The target is a bacterial ABC transporter Uup C-terminal domain-containing protein.

Target sequence: MLDNERLTRRGLLAEKEQRLRQLESSMQGDIHAVRLALEPFAPLHEIRPDQAAAQAVELAGKHAEYMGLREEIAALKRALGMAGN

Starting minibinder sequence: SEVERAAEEFIELISRGFGVDRDLVRRIYERALERLGPENEMLALGYVLLFYLDNQEVLLETGRPPSPEEARRLAQSVNDDIDRQAEILRRQ

In silico complex, binder last:
Amino acid sequence: MLDNERLTRRGLLAEKEQRLRQLESSMQGDIHAVRLALEPFAPLHEIRPDQAAAQAVELAGKHAEYMGLREEIAALKRALGMAGN
Amino acid sequence: SEVERAAEEFIELISRGFGVDRDLVRRIYERALERLGPENEMLALGYVLLFYLDNQEVLLETGRPPSPEEARRLAQSVNDDIDRQAEILRRQ
């Protein structure tokens, strides 16, 4: 592997790992918000399933990005000789 | 209905996203409709979403999707919640 290619991959890995941490934090917030909208023990008139569904669509987009980002990080780690050892 | 269509989309999303048996997820929606009544179809969708959130939390906590056995236990927990809500509604 060329040295400049290795340096570039290390920088990209760092960027993607930072993005993954930000995404994890954002997804935790979305999960909390959807749970609040669904408060299963609240009276029925306080449950907001339409709001919960809209927020879950947002969460679904982040979930797809999260899984893709994990695959990219794993691939970068393999190219750098880092994953599993 | 529009809600039923949304539920089918989330059932598919959950099955693909976590590798969960599609019928397991669909049975959550169907049980909710059976126990809560068809007038509560939005609440039934809500229980599918709660199952989705439970799977998301496992993924974020462990770094892995739930195993099939873990997914079945999560689904049973949601079904237990449905049964409790149905009892509450019967008392009204």

All structures and binding changes described here are computational predictions, not experimental observations.

## Variant 1: Y52E

Next to the starting design, the Y52E variant is predicted to bind about equally well. Tyr52, on binder helix 3, rests against target Leu59 and Ala60, whereas glutamate finds no lasting partner. Binder Phe18 picks up those same target residues, which may offset the loss. The starting sequence remains the working design.

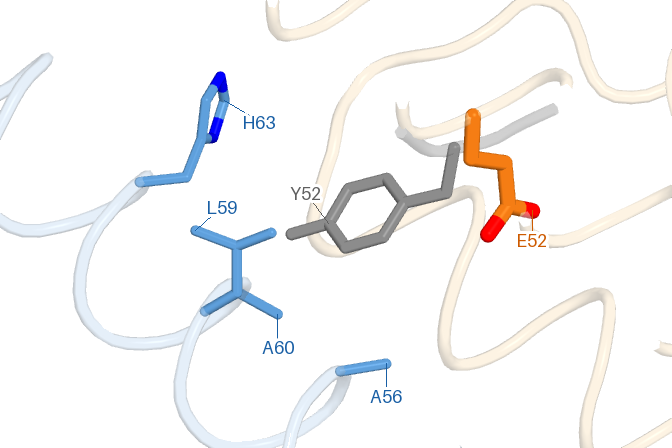
Y52E beside target Ala56, Leu59, Ala60 and His63, with the old side chain gray, the new one orange and target residues blue. Each close-up shows one of several predicted models, with close polar atoms joined by dashes; the text counts only contacts that most of the models share.

## Variant 2: L59E

L59E makes the binder far more potent in predicted binding. Leu59 on binder helix 3 lies against target Tyr66 and Met67. Glutamate keeps Tyr66, gives up Met67 and forms a hydrogen bond to target His63, a plausible source of the gain in this sequence. L59E enters the working design.

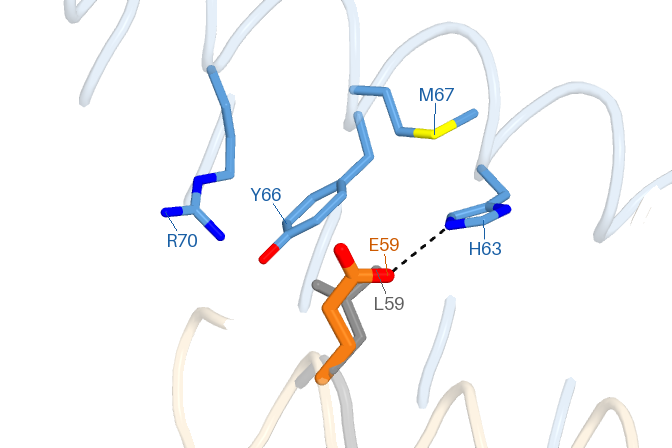
L59E with target His63, Tyr66, Met67 and Arg70.

## Variant 3: L60K+R64M

The computed verdict on L60K+R64M is strongly destabilizing for binding. Binder Leu60 nestles among target Glu24, Met27, Gln28 and Tyr66, while binder Arg64, in a loop, only grazes target Arg70. The variant cannot be placed reliably on the target. Burying a lysine charge could be costly, but the two effects cannot be separated, and neither mutation is kept.

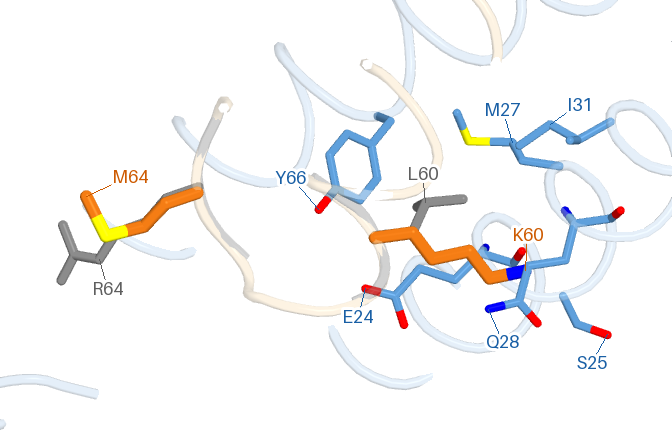
L60K+R64M overlaid on the earlier pose, near target Glu24, Met27, Gln28 and Tyr66.

## Variant 4: L50I+D54T

L50I+D54T is predicted to be sharply affinity-reducing. On binder helix 3, Leu50 touches target Leu38 and Asp54 forms a salt bridge with target Arg35. No trustworthy bound arrangement emerges for the variant, which is discarded. Threonine removes the charge, and both new residues branch at the beta carbon, which helices tend to disfavor; either factor could contribute.

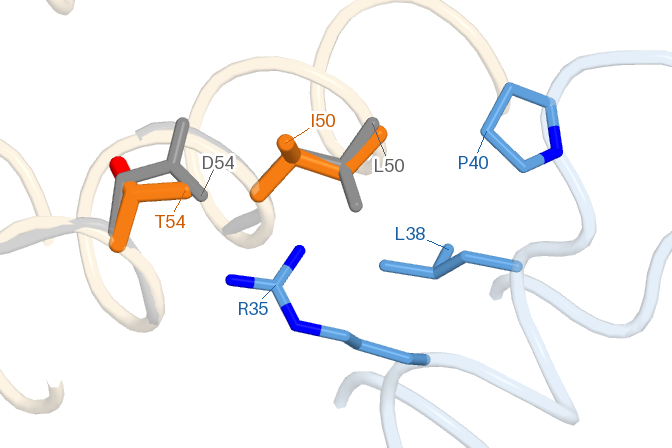
L50I+D54T overlaid on the earlier pose, near target Arg35, Leu38 and Pro40.

## Variant 5: Q56L

Given Q56L, the variant is expected to surpass the working design in binding. Gln56 on binder helix 3 meets target Met27, Ile31 and His63. Leucine retains these and adds target Leu59, suggesting that this largely nonpolar pocket prefers a hydrocarbon to an amide. Q56L is carried forward.

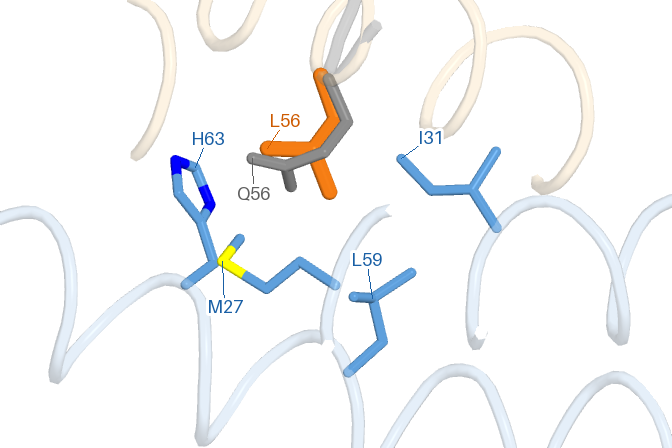
Q56L among target Met27, Ile31, Leu59 and His63.

## Variant 6: L56I

Compared with the working design, the L56I variant binds about as well in the model. Isoleucine loses target Met27 but still reaches target Ile31, Leu59 and His63. The pocket seems to accept either shape of nonpolar side chain, and the binder keeps Leu56.

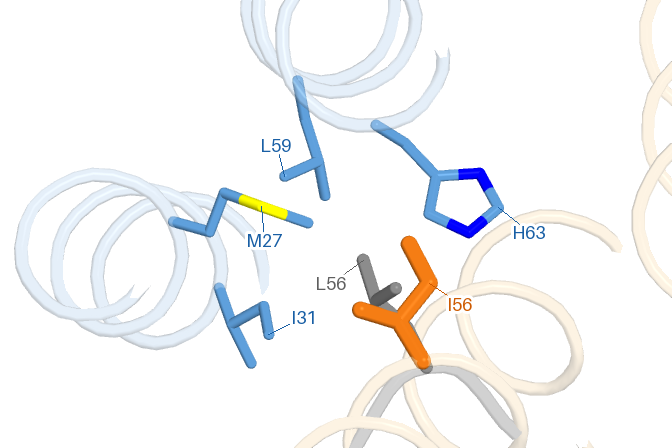
L56I among target Met27, Ile31, Leu59 and His63.

## Variant 7: R22E+E59L

R22E+E59L raises the binder's predicted potency of binding. Position 22, on binder helix 2, has no persistent target contact before or after. Restoring binder Leu59 sacrifices the hydrogen bond to target His63 but preserves contact with Tyr66, while binder Tyr52 trades target Ala60 for His63. These contacts do not reveal which mutation helps. Both join the working design.

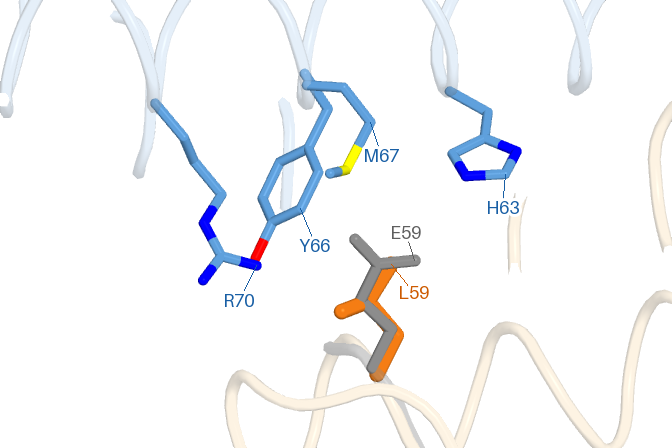
E59L with target His63, Tyr66, Met67 and Arg70.

## Variant 8: L59W+L89W

For L59W+L89W, the prediction is a large destabilization of binding. Binder Trp59 extends beyond target Tyr66 to His63 and Met67, and Trp89 on binder helix 4 touches target Leu44 as leucine does. The contacts alone do not explain the drop, though one or both bulky rings may fit awkwardly. Both leucines stay.

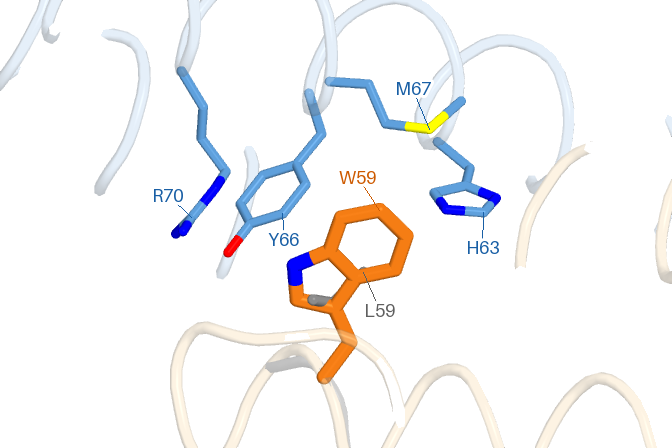
L59W with target His63, Tyr66, Met67 and Arg70.

## Variant 9: L45D+L50I

L45D+L50I is modelled as affinity-reducing. On binder helix 3, Leu45 brushes target Ala53, and aspartate loses even that. Binder Leu50 sits against target Leu38, whereas isoleucine only skims Leu38 and Arg35. Looser packing or the added charge could be responsible, and the pair is dropped.

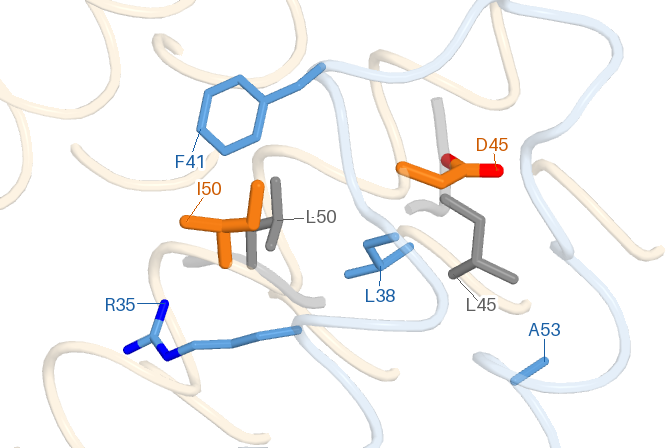
L45D+L50I near target Arg35, Leu38, Phe41 and Ala53.

## Variant 10: L59E

With L59E, the variant is now expected to fall short of the working design in binding. Glutamate again hydrogen-bonds to target His63 and touches Tyr66, but binder Tyr52 loses its own contact with His63. The same mutation is strongly favorable in variant 2, before Q56L and R22E, so its value appears to depend on the rest of the binder. Leucine is retained.

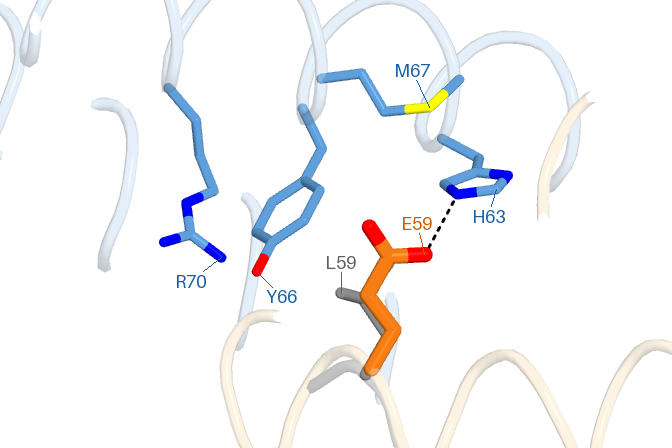
L59E beside target His63, Tyr66, Met67 and Arg70.

## Variant 11: F10L+F18A

Next to the working design, the F10L+F18A variant is predicted to bind worse. On binder helix 1, Phe10 covers target Ala56 and Val57, and Phe18 meets target His63. Leu10 makes no stable contact and Ala18 hardly reaches His63. The smaller side chains probably fail to span the gap, although their separate costs are unknown. Both phenylalanines remain.

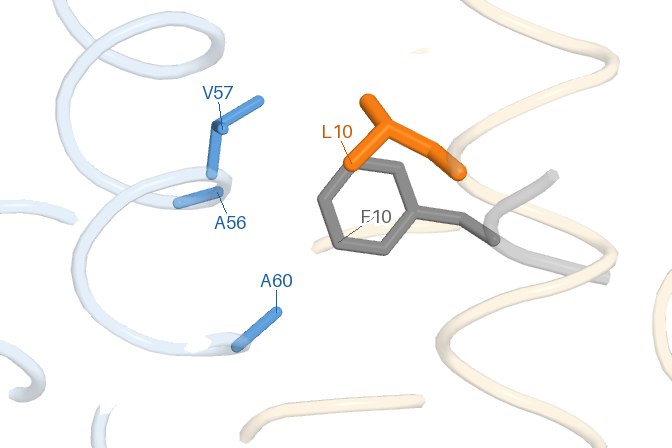
F10L near target Ala56, Val57 and Ala60.

## Variant 12: L60N+L89M

L60N+L89M leaves the binder far less potent in computed binding. Binder Leu60 contacts target Met27, Gln28 and Tyr66, and binder Leu89 contacts target Leu44. The variant has no dependable pose and is set aside. As in variant 3, a polar replacement for Leu60 accompanies a large loss, hinting that a nonpolar side chain matters here, though neither variant isolates it.

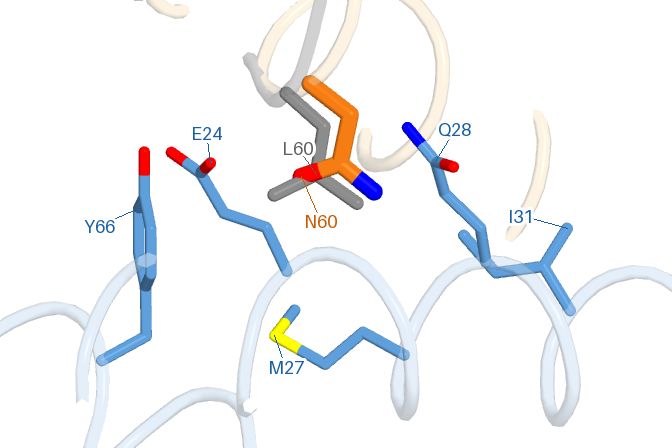
L60N with target Glu24, Met27, Gln28, Ile31 and Tyr66.

## Variant 13: L49V+Q85K

The modelled verdict on L49V+Q85K is roughly neutral for binding. At position 49 on binder helix 3, valine keeps target Ala56 but exchanges Ala52 and Ala53 for Leu38. On binder helix 4, Gln85 touches target Leu44, whereas lysine hydrogen-bonds to the backbone of target Ala42. Gains and losses may cancel, and the working design is unchanged.

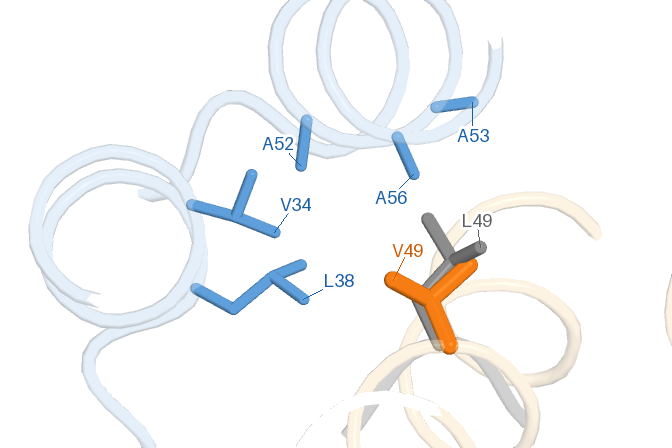
L49V among target Val34, Leu38, Ala52, Ala53 and Ala56.

## Variant 14: L59F

L59F is predicted to be about affinity-neutral. Binder Leu59 leans on target Tyr66, and phenylalanine also reaches target Met67 and Arg70. An aromatic ring seems to fit, but touching more residues brings no clear benefit, so leucine stays.

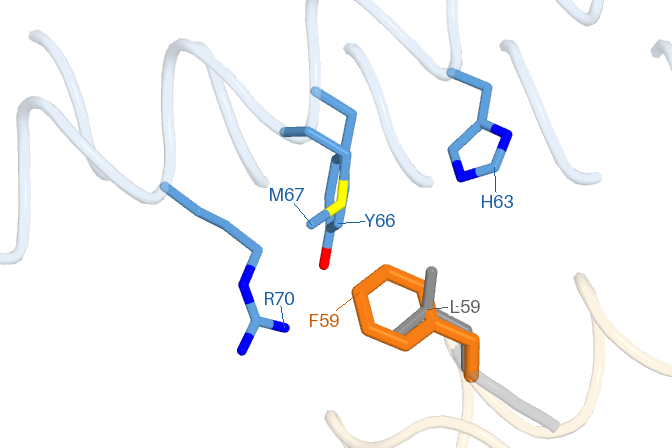
L59F with target His63, Tyr66, Met67 and Arg70.

## Variant 15: L50K+L56M

Given L50K+L56M, binding is expected to fall far short of the working design. Lysine replaces binder Leu50's nonpolar contact with target Leu38 by a positive charge close to target Arg35. Binder Met56 retains target Met27, Ile31 and His63 but loses target Leu59. Charge repulsion is a likely contributor, though methionine may share the blame. Neither is adopted.

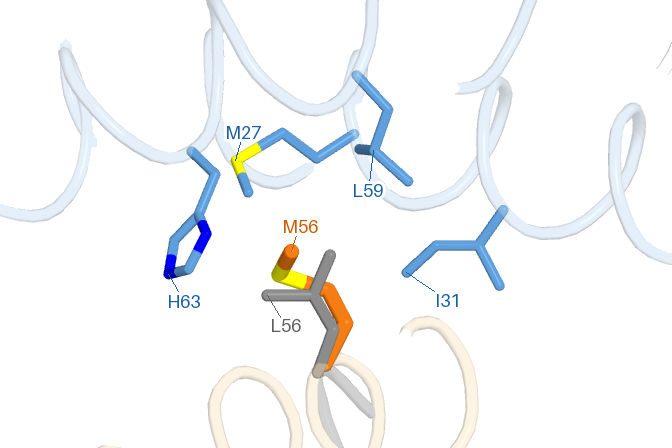
L56M among target Met27, Ile31, Leu59 and His63.

## Variant 16: L53A+L56I

Against the working design, the L53A+L56I variant is predicted to bind better. Leu53 on binder helix 3 touches target Ile31, Val34 and Arg35; alanine gives up only Arg35. Binder Ile56 again loses target Met27. Meanwhile, binder Leu50 shifts from target Leu38 to Arg35, and binder Arg84 gains target Phe41.

A smaller residue at 53 may let the helix settle differently. L56I alone is neutral in variant 6, but that background differs, so the credit goes to the pair. Both are carried forward.

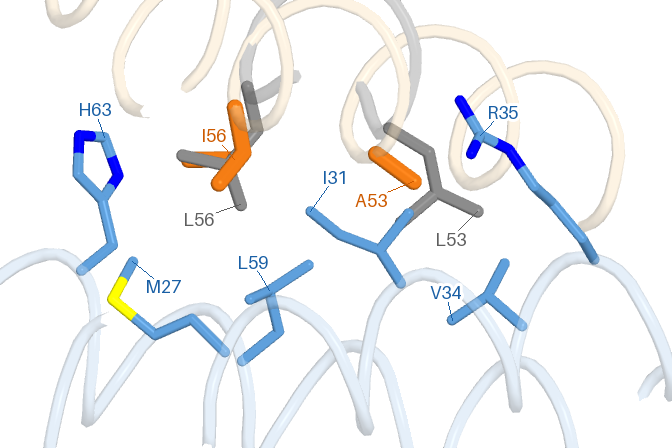
L53A+L56I with target Met27, Ile31, Val34, Arg35, Leu59 and His63.

## Variant 17: A53P

A53P renders the binder far less potent at binding in the model. Proline touches target Ile31 and Val34 just as alanine does, but it lacks the backbone hydrogen that a helix uses for bonding. Distortion of binder helix 3 could explain the drop, and perhaps why binder Arg84 and Ile88 lose target Phe41. Alanine stays.

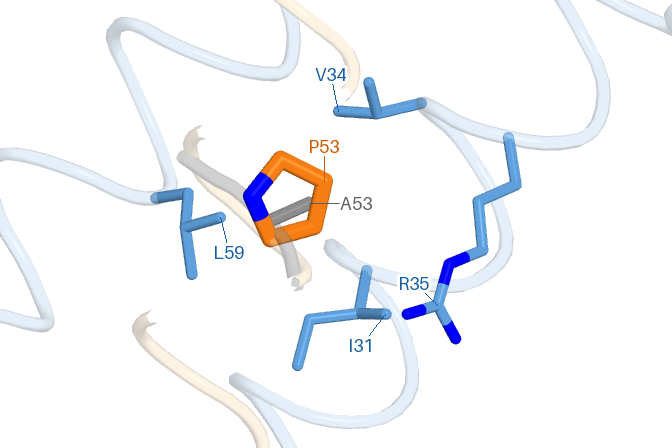
A53P near target Ile31, Val34, Arg35 and Leu59.

## Variant 18: L13F+D54Q

For L13F+D54Q, the computed effect on binding is about neutral. On binder helix 1, Phe13 rests on target Ala60, which leucine only grazes. Binder Gln54 gives up aspartate's salt bridge to target Arg35. Either the new packing compensates or that bridge contributes little; the pair is not kept.

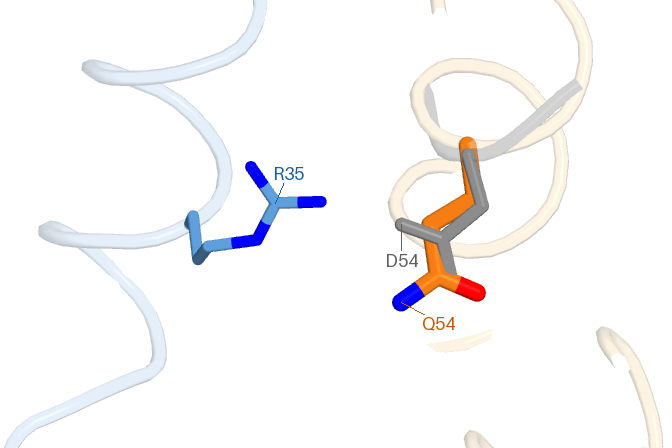
D54Q beside target Arg35.

## Variant 19: M42G+Q85K

With M42G+Q85K, the variant is expected to roughly equal the working design in binding. Met42 on binder helix 3 lies against target Pro49 and Asp50, while glycine scarcely reaches Pro49. Binder Lys85 keeps glutamine's hydrogen bond to the backbone of target Ala42 and adds another to that of Pro40, possibly balancing the lost packing. The working design stands.

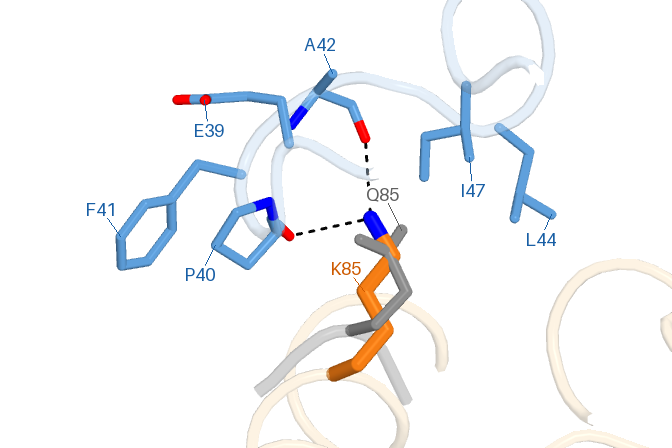
Q85K near target Pro40, Phe41, Ala42 and Leu44.

## The final design

The best design is variant 16, which differs from the start by R22E+L53A+Q56I. It is predicted to bind far better than the starting design, and its interface is modelled with confidence.

Final sequence: SEVERAAEEFIELISRGFGVDEDLVRRIYERALERLGPENEMLALGYVLLFYADNIEVLLETGRPPSPEEARRLAQSVNDDIDRQAEILRRQ

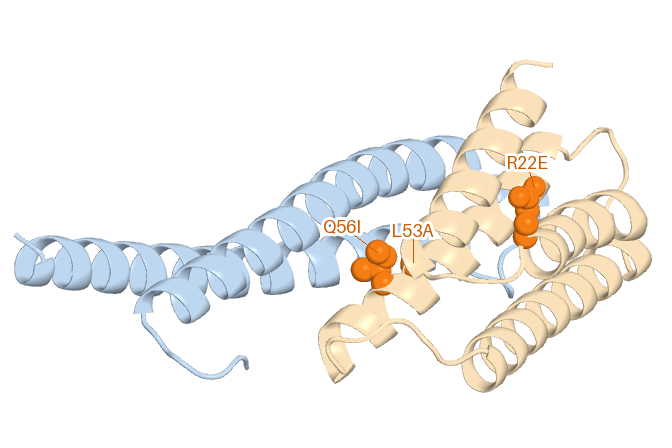
The final complex, with the target pale blue, the binder pale orange and side chains that differ from the start as orange spheres.

## What this target wants

The predictions favor an interface carried by binder helix 3. Position 56 suits leucine or isoleucine, against target Ile31, Leu59 and His63. A small alanine at 53, paired with Ile56, suits target Ile31 and Val34. Binder Leu60, beside target Met27 and Tyr66, and binder Leu50, near target Arg35 and Leu38, seem worth keeping, although they are only ever changed alongside other residues.

Binder position 59 depends on context: glutamate is favored in the starting sequence, while leucine or phenylalanine is preferred after Q56L and R22E. Binder Asp54 and Glu57 form salt bridges with target Arg35, though Asp54 can give way to glutamine alongside L13F. Around this core, the predictions favor retaining the aromatic pair Phe10 and Phe18 on binder helix 1, while helix 4 meets target Phe41, Ala42 and Leu44. Binder positions 42, 49, 52 and 85 appear tolerant of the changes tried.

The clearest thing to avoid is proline at binder position 53. Paired mutations also argue against a positive charge at 50 near target Arg35, polar residues at 60, beta-branched residues at both 50 and 54, and tryptophans at both 59 and 89.